The starting design is an 83-residue minibinder that lays its helix and fourth strand against the molybdopterin synthase catalytic subunit from Planctomycetota.

Target: MTVLARIVGGAVTPACEAGVFARGEGIGAAVRFEGIVRRMEGEREIVALDYQTYDPMAERRLKELAGEIAARHGLRGIAAIHGRGRVAVGEVSFVLWVAAAHRAEALAAVEEFIDRLKRDVPIWKIPVWK

Starting binder: MSKKKKLVKTLEFKAKSGNGKNTFIAKVKIYKDGSDYKGIAKVTKLGKKKIVKELMMTFKDDEDEAEKEMKNIVKFFIKSQNQ

On the binder's helix, E69, N72, I73, F76 and F77 cover a patch formed by target Y54, M57 and W124. On the strand, binder M57 rests against target D120, V121 and P122. All structures and binding outcomes here are computed by a model, with nothing measured. Residues belong to the binder unless marked as the target's, and each variant is compared with the incumbent, the best design so far.

## Variant 1: T10S/I25T/F76H

F76 lies against target T53, Y54 and W124, while T10 and I25 make no lasting contact. The swaps are predicted to be tolerated, leaving the incumbent in place. H76 keeps both aromatic neighbours and hydrogen-bonds to the target T53 backbone, so a more polar ring seems acceptable.

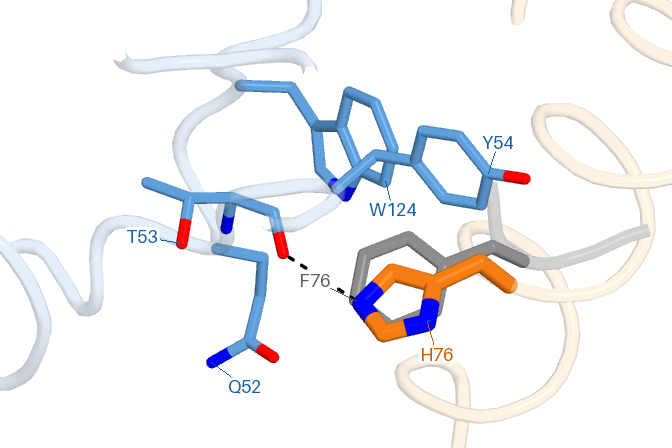
F76H near target T53, Y54 and W124, with the old side chain gray, the new one orange and target residues blue. The close-ups each come from a single predicted structure, whose polar contacts are dashed; the description keeps to bonds found in a majority of the models.

## Variant 2: F59A/I73W/F77A

I73 touches target Y54, M57 and W124, F77 leans on target W124, and F59 grazes target M57 and R61. This variant ranks far lower, with no reliable placement. Crowding at 73 or the removal of two phenyl rings could be responsible.

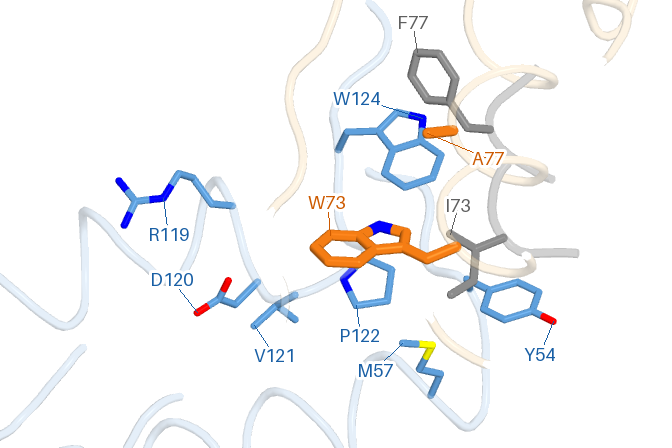
I73W/F77A with target Y54, M57, P122 and W124.

## Variant 3: I73V

This trims one carbon from the isoleucine facing target Y54, M57 and W124. The ranking is about level, and the swap is not kept. Valine reaches the same partners, although the strand loses its contact with target V121 and its hydrogen bond to target R61.

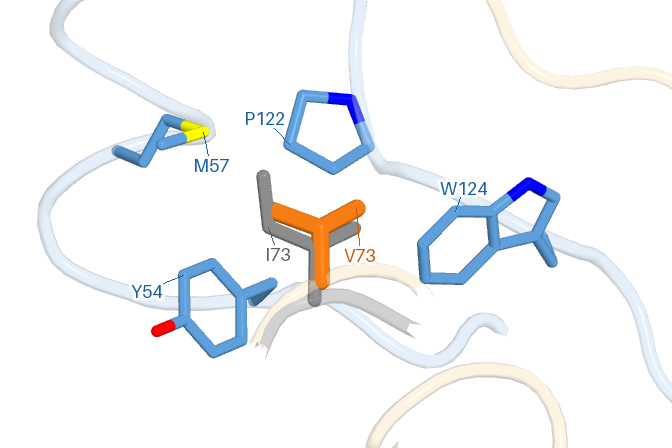
I73V among target Y54, M57, P122 and W124.

## Variant 4: F76I/F77R

Both phenylalanines contact target W124, and F76 also meets target T53 and Y54. Replacing them is predicted to be damaging. R77 still lies against target W124, but I76 reaches only target Y54, suggesting that rings cover this patch better.

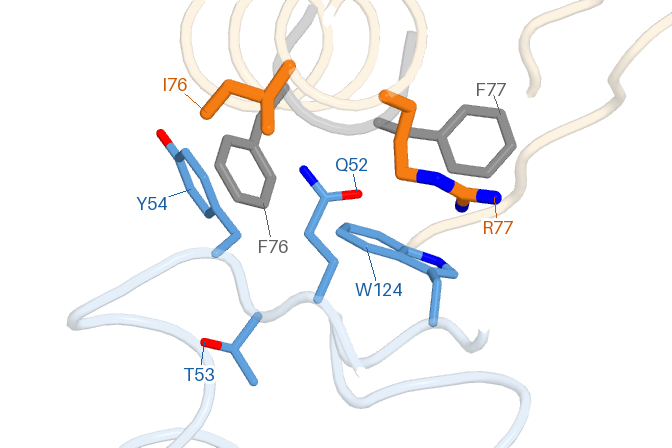
F76I/F77R beside target T53, Y54 and W124.

## Variant 5: M56I/S80D/Q81H

S80 sits against target Q52, while M56 and Q81 brush target R119 and I126, respectively. The combination ranks lower. Those contacts persist, though N72 leaves target Y54. Partly burying a charge at 80 is one possible cost.

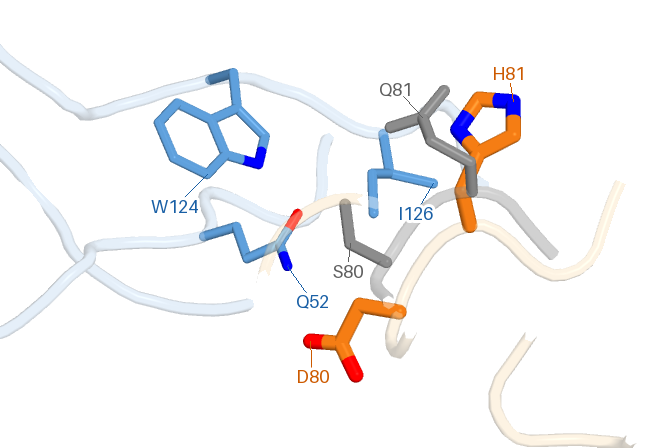
S80D/Q81H with target Q52, W124 and I126.

## Variant 6: F59D

F59 only skims target M57 and R61. Aspartate here is predicted to be damaging. It forms a salt bridge with target R60, but T58 loses its hydrogen bond to target R61 and S80 leaves target Q52. The phenyl ring may help hold the binder in shape.

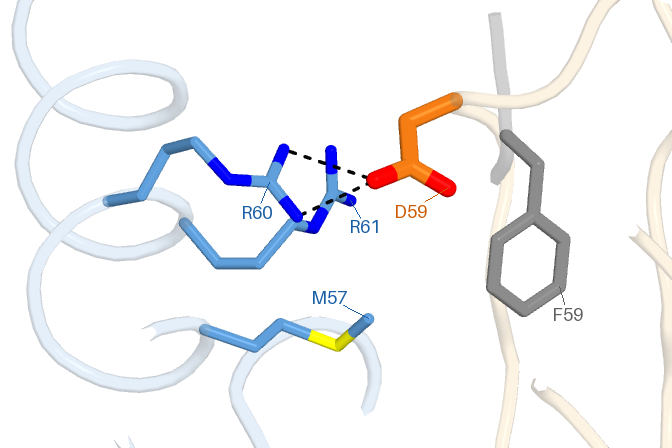
F59D near target M57, R60 and R61.

## Variant 7: Q83I

The terminal glutamine hydrogen-bonds to target W129 and the target P127 backbone. Its replacement is predicted to be tolerated, and the incumbent stays. I83 has no stable partner, so those bonds probably contribute little.

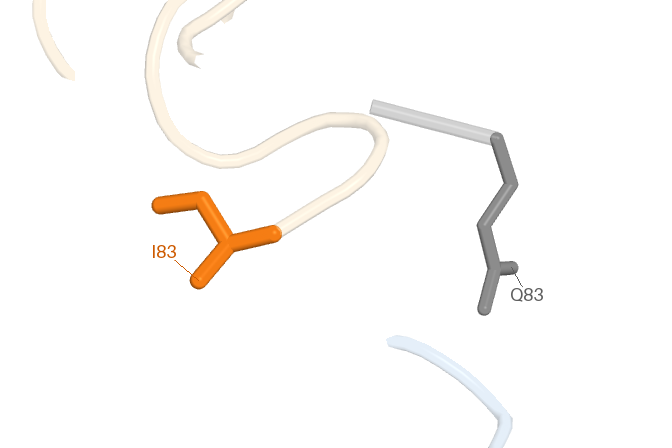
Q83I, with the old binder laid onto the new pose and no target residue close enough to draw.

## Variant 8: T58W/N72V

The T58 backbone hydrogen-bonds to target R61, and N72 touches target Y54. The pair ranks lower. Both interactions survive, but E69 loses its hydrogen bond and packing with target Y54, which may account for the drop.

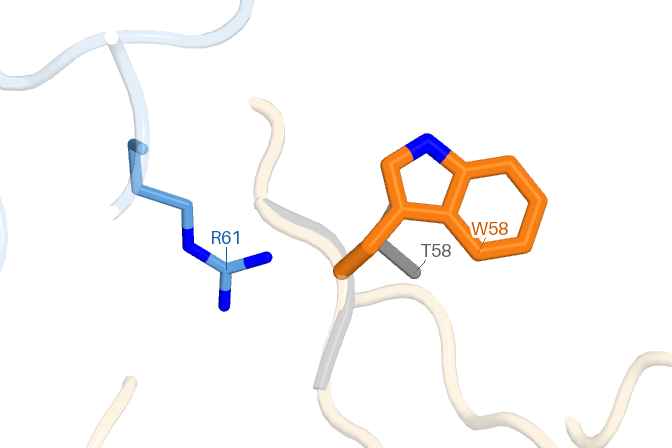
T58W beside target R61.

## Variant 9: M56W/T58P/S80T

M56 grazes target R119, the T58 backbone bonds to target R61, and S80 meets target Q52. These swaps are predicted to be strongly advantageous, making this the incumbent.

W56 rests on target R119 and forms a backbone-to-backbone hydrogen bond with it, while K53 bonds to the target K118 backbone. P58 lies against target R61, and T80 keeps target Q52 while adding a hydrogen bond to target W124. The broad indole and rigid proline plausibly settle the strand as threonine secures the helix, though this variant cannot divide the credit.

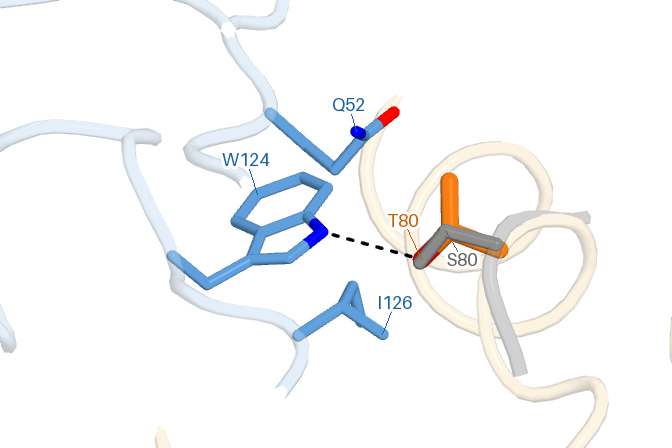
S80T with target Q52, W124 and I126.

## Variant 10: I73E/F77S/Q83D

I73 now contacts target Y54 and M57, F77 meets target W124, and Q83 bonds to target P127 and W129. The result ranks far lower and has no dependable pose. Putting charged and small polar groups against the hydrophobic patch is the likely problem.

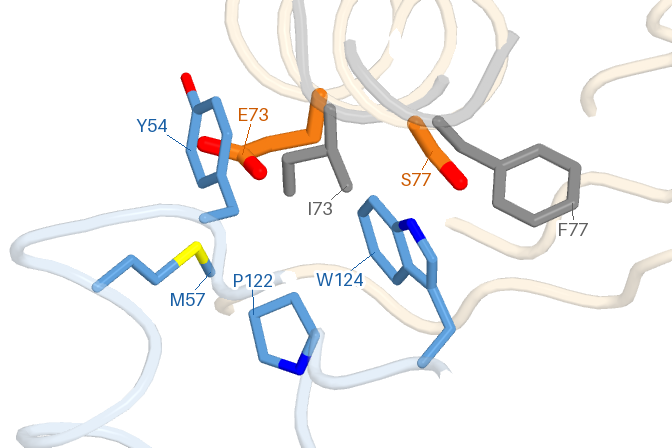
I73E/F77S laid onto the earlier pose, near target Y54, M57 and W124.

## Variant 11: K42L

K42, on the third strand, has no persistent target contact. Leucine is predicted to be damaging. It makes no steady contact either, yet the hydrogen bonds from K53, W56 and T80 disappear. The effect seems indirect, and local contacts do not explain it.

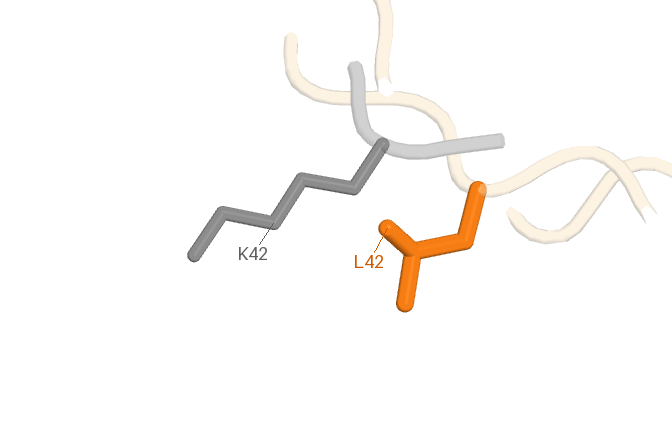
K42L, with no target residue close enough to draw.

## Variant 12: E69P/I73T

E69 hydrogen-bonds to target Y54, and I73 touches target Y54 and M57. This pair falls far lower in the ranking. P69 merely brushes target M57, and T73 retains only target Y54. Proline may distort the helix, while threonine brings a hydroxyl into greasy surroundings.

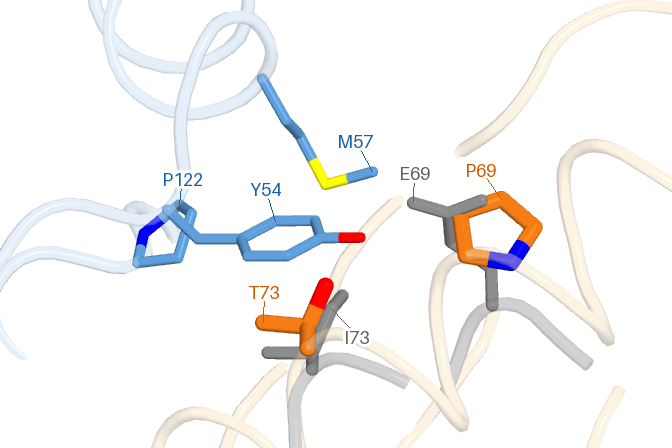
E69P/I73T near target Y54, M57 and P122.

## Variant 13: T80S

T80 lies against target Q52 and bonds to target W124. Returning to serine is predicted to be severely damaging. The hydrogen bond remains, but packing on target Q52 goes, as do strand contacts with target K118 and V121. This isolates threonine's methyl group, which probably helps seat the whole interface.

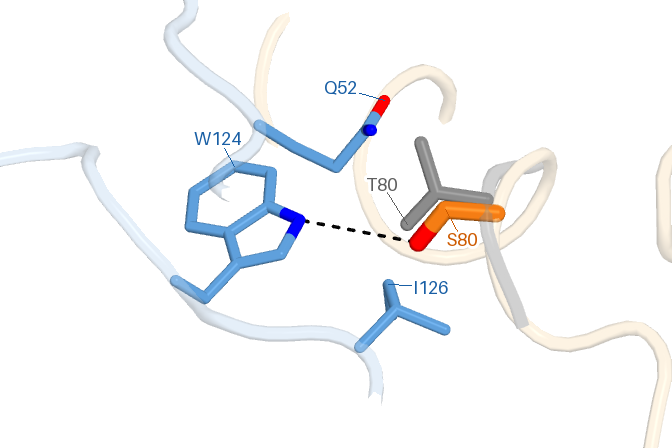
T80S beside target Q52, W124 and I126.

## Variant 14: P58E/F76M

P58 rests on target R61, and F76 covers target T53, Y54 and W124. The variant ranks far lower. M76 keeps those partners, but E58 hardly reaches target R61 despite their opposite charges, and W56 and T80 lose their hydrogen bonds. Two flexible side chains may define the fit less well than the rings did.

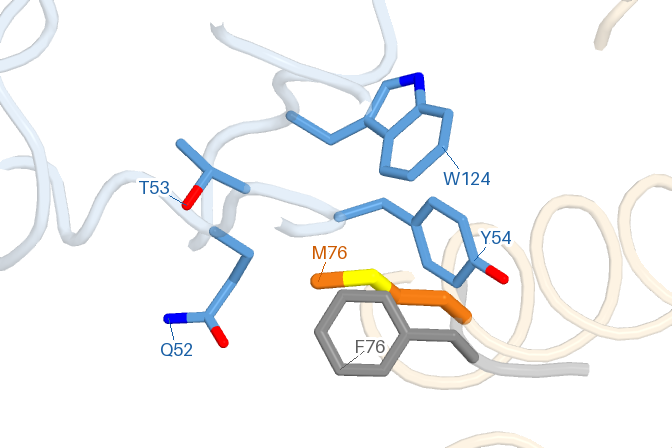
F76M with target Q52, T53, Y54 and W124.

## Variant 15: I73V

In this incumbent, I73 touches target Y54 and M57. Valine ranks higher and is carried forward. It keeps both partners and adds target P122, while binder M57 gains target R61. The same swap was neutral in the starting design, so the smaller side chain appears to suit the remodelled interface specifically.

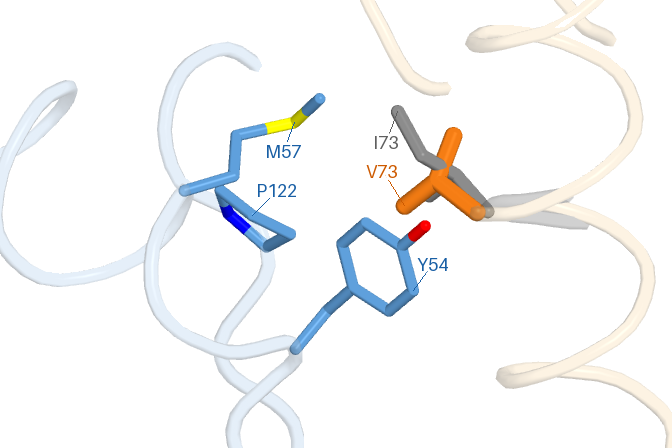
I73V near target Y54, M57 and P122.

## Variant 16: M57L/F76Y

Binder M57 contacts target M57, R61 and P122, while F76 meets target T53, Y54 and W124. Together the swaps are predicted to be advantageous, and both join the incumbent. L57 holds target M57 and R61, L55 takes over target P122, and Y76 stays on target Y54 and W124. Compact leucine may fit more neatly, but either swap could supply the gain.

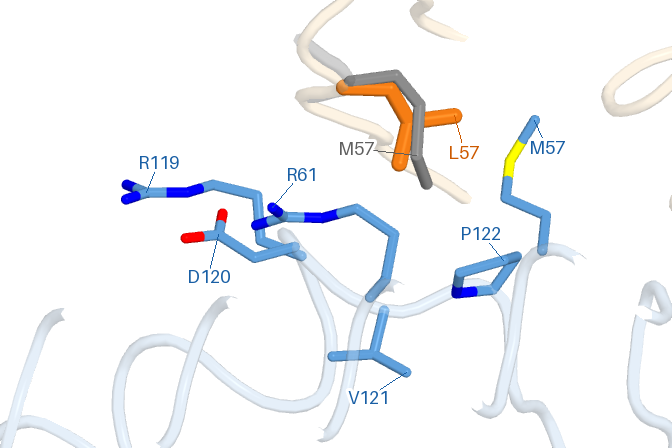
M57L beside target M57, R61 and P122.

## Variant 17: F59V/V73A/F77K

V73 touches target Y54, F77 touches target W124, and F59 skims target M57. The set is predicted to be highly damaging. No convincing pose emerges, probably because so much hydrophobic surface is removed at once.

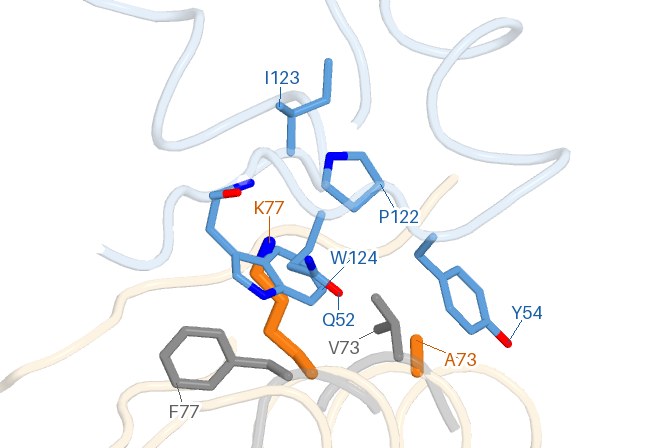
V73A/F77K laid onto the earlier pose, with target Y54, P122 and W124.

## Variant 18: E54Q/N72L/T80L

E54 lightly touches target K118 and R119, N72 grazes target Y54, and T80 engages target Q52 and W124. This combination ranks far lower. L80 spreads across target Q52, W124 and I126 but cannot make threonine's hydrogen bond. That loss or the extra bulk may matter, though the other swaps could share the blame.

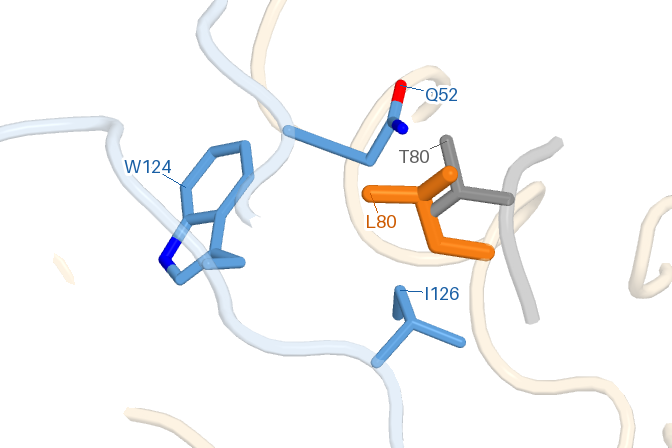
T80L among target Q52, W124 and I126.

## Variant 19: L57Y

L57 sits against target M57 and R61. Tyrosine is predicted to be very damaging. It trades target R61 for target D120, V121 and P122, while K53 and W56 lose their bonds to the target backbone. The larger ring may lever the strand out of position.

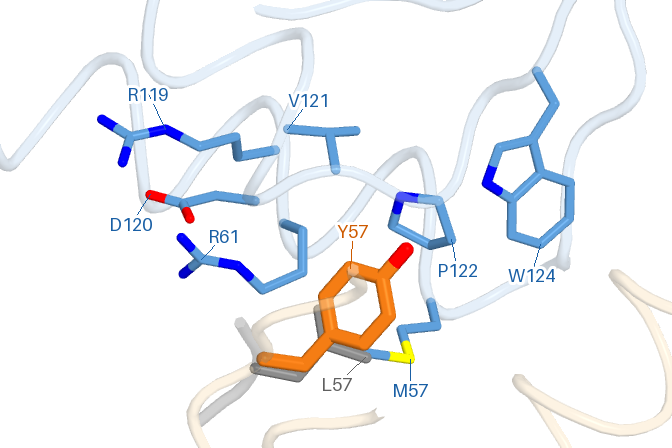
L57Y with target M57, R61, D120, V121 and P122.

## What the predictions favor

The best design is variant 16, which carries M56W/M57L/T58P/I73V/F76Y/S80T and ranks far higher than the start.

Final binder: MSKKKKLVKTLEFKAKSGNGKNTFIAKVKIYKDGSDYKGIAKVTKLGKKKIVKELWLPFKDDEDEAEKEMKNVVKYFIKTQNQ

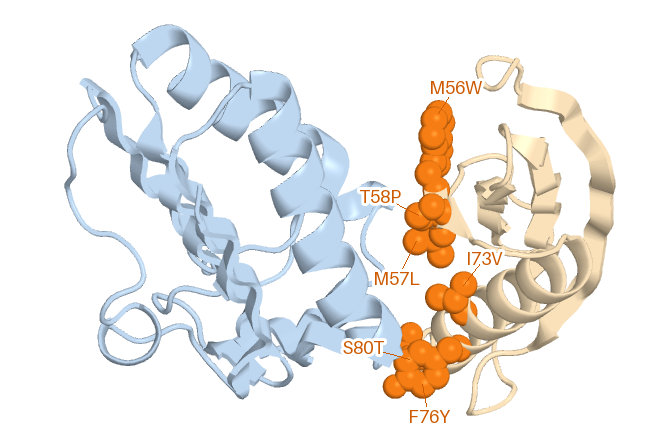
The final complex, with the target pale blue, the binder pale orange and side chains that differ from the start as orange spheres.

On the helix, the predictions favor hydrophobic cover for target Y54 and W124: compact valine at 73, an aromatic ring at 76 and phenylalanine at 77, although 77 is never changed alone. At 80 they favor threonine, which both packs against target Q52 and hydrogen-bonds to target W124.

On the strand, the favored combination is tryptophan at 56, leucine at 57 and proline at 58, lying along target R119, M57 and R61, with hydrogen bonds to the backbone of target K118 and R119 intact.

The predictions argue against tyrosine at 57, serine at 80 and combinations that put polar or very bulky residues at 73 or proline within the helix. They also favor keeping K42 and F59, even though these make little or no contact with the target.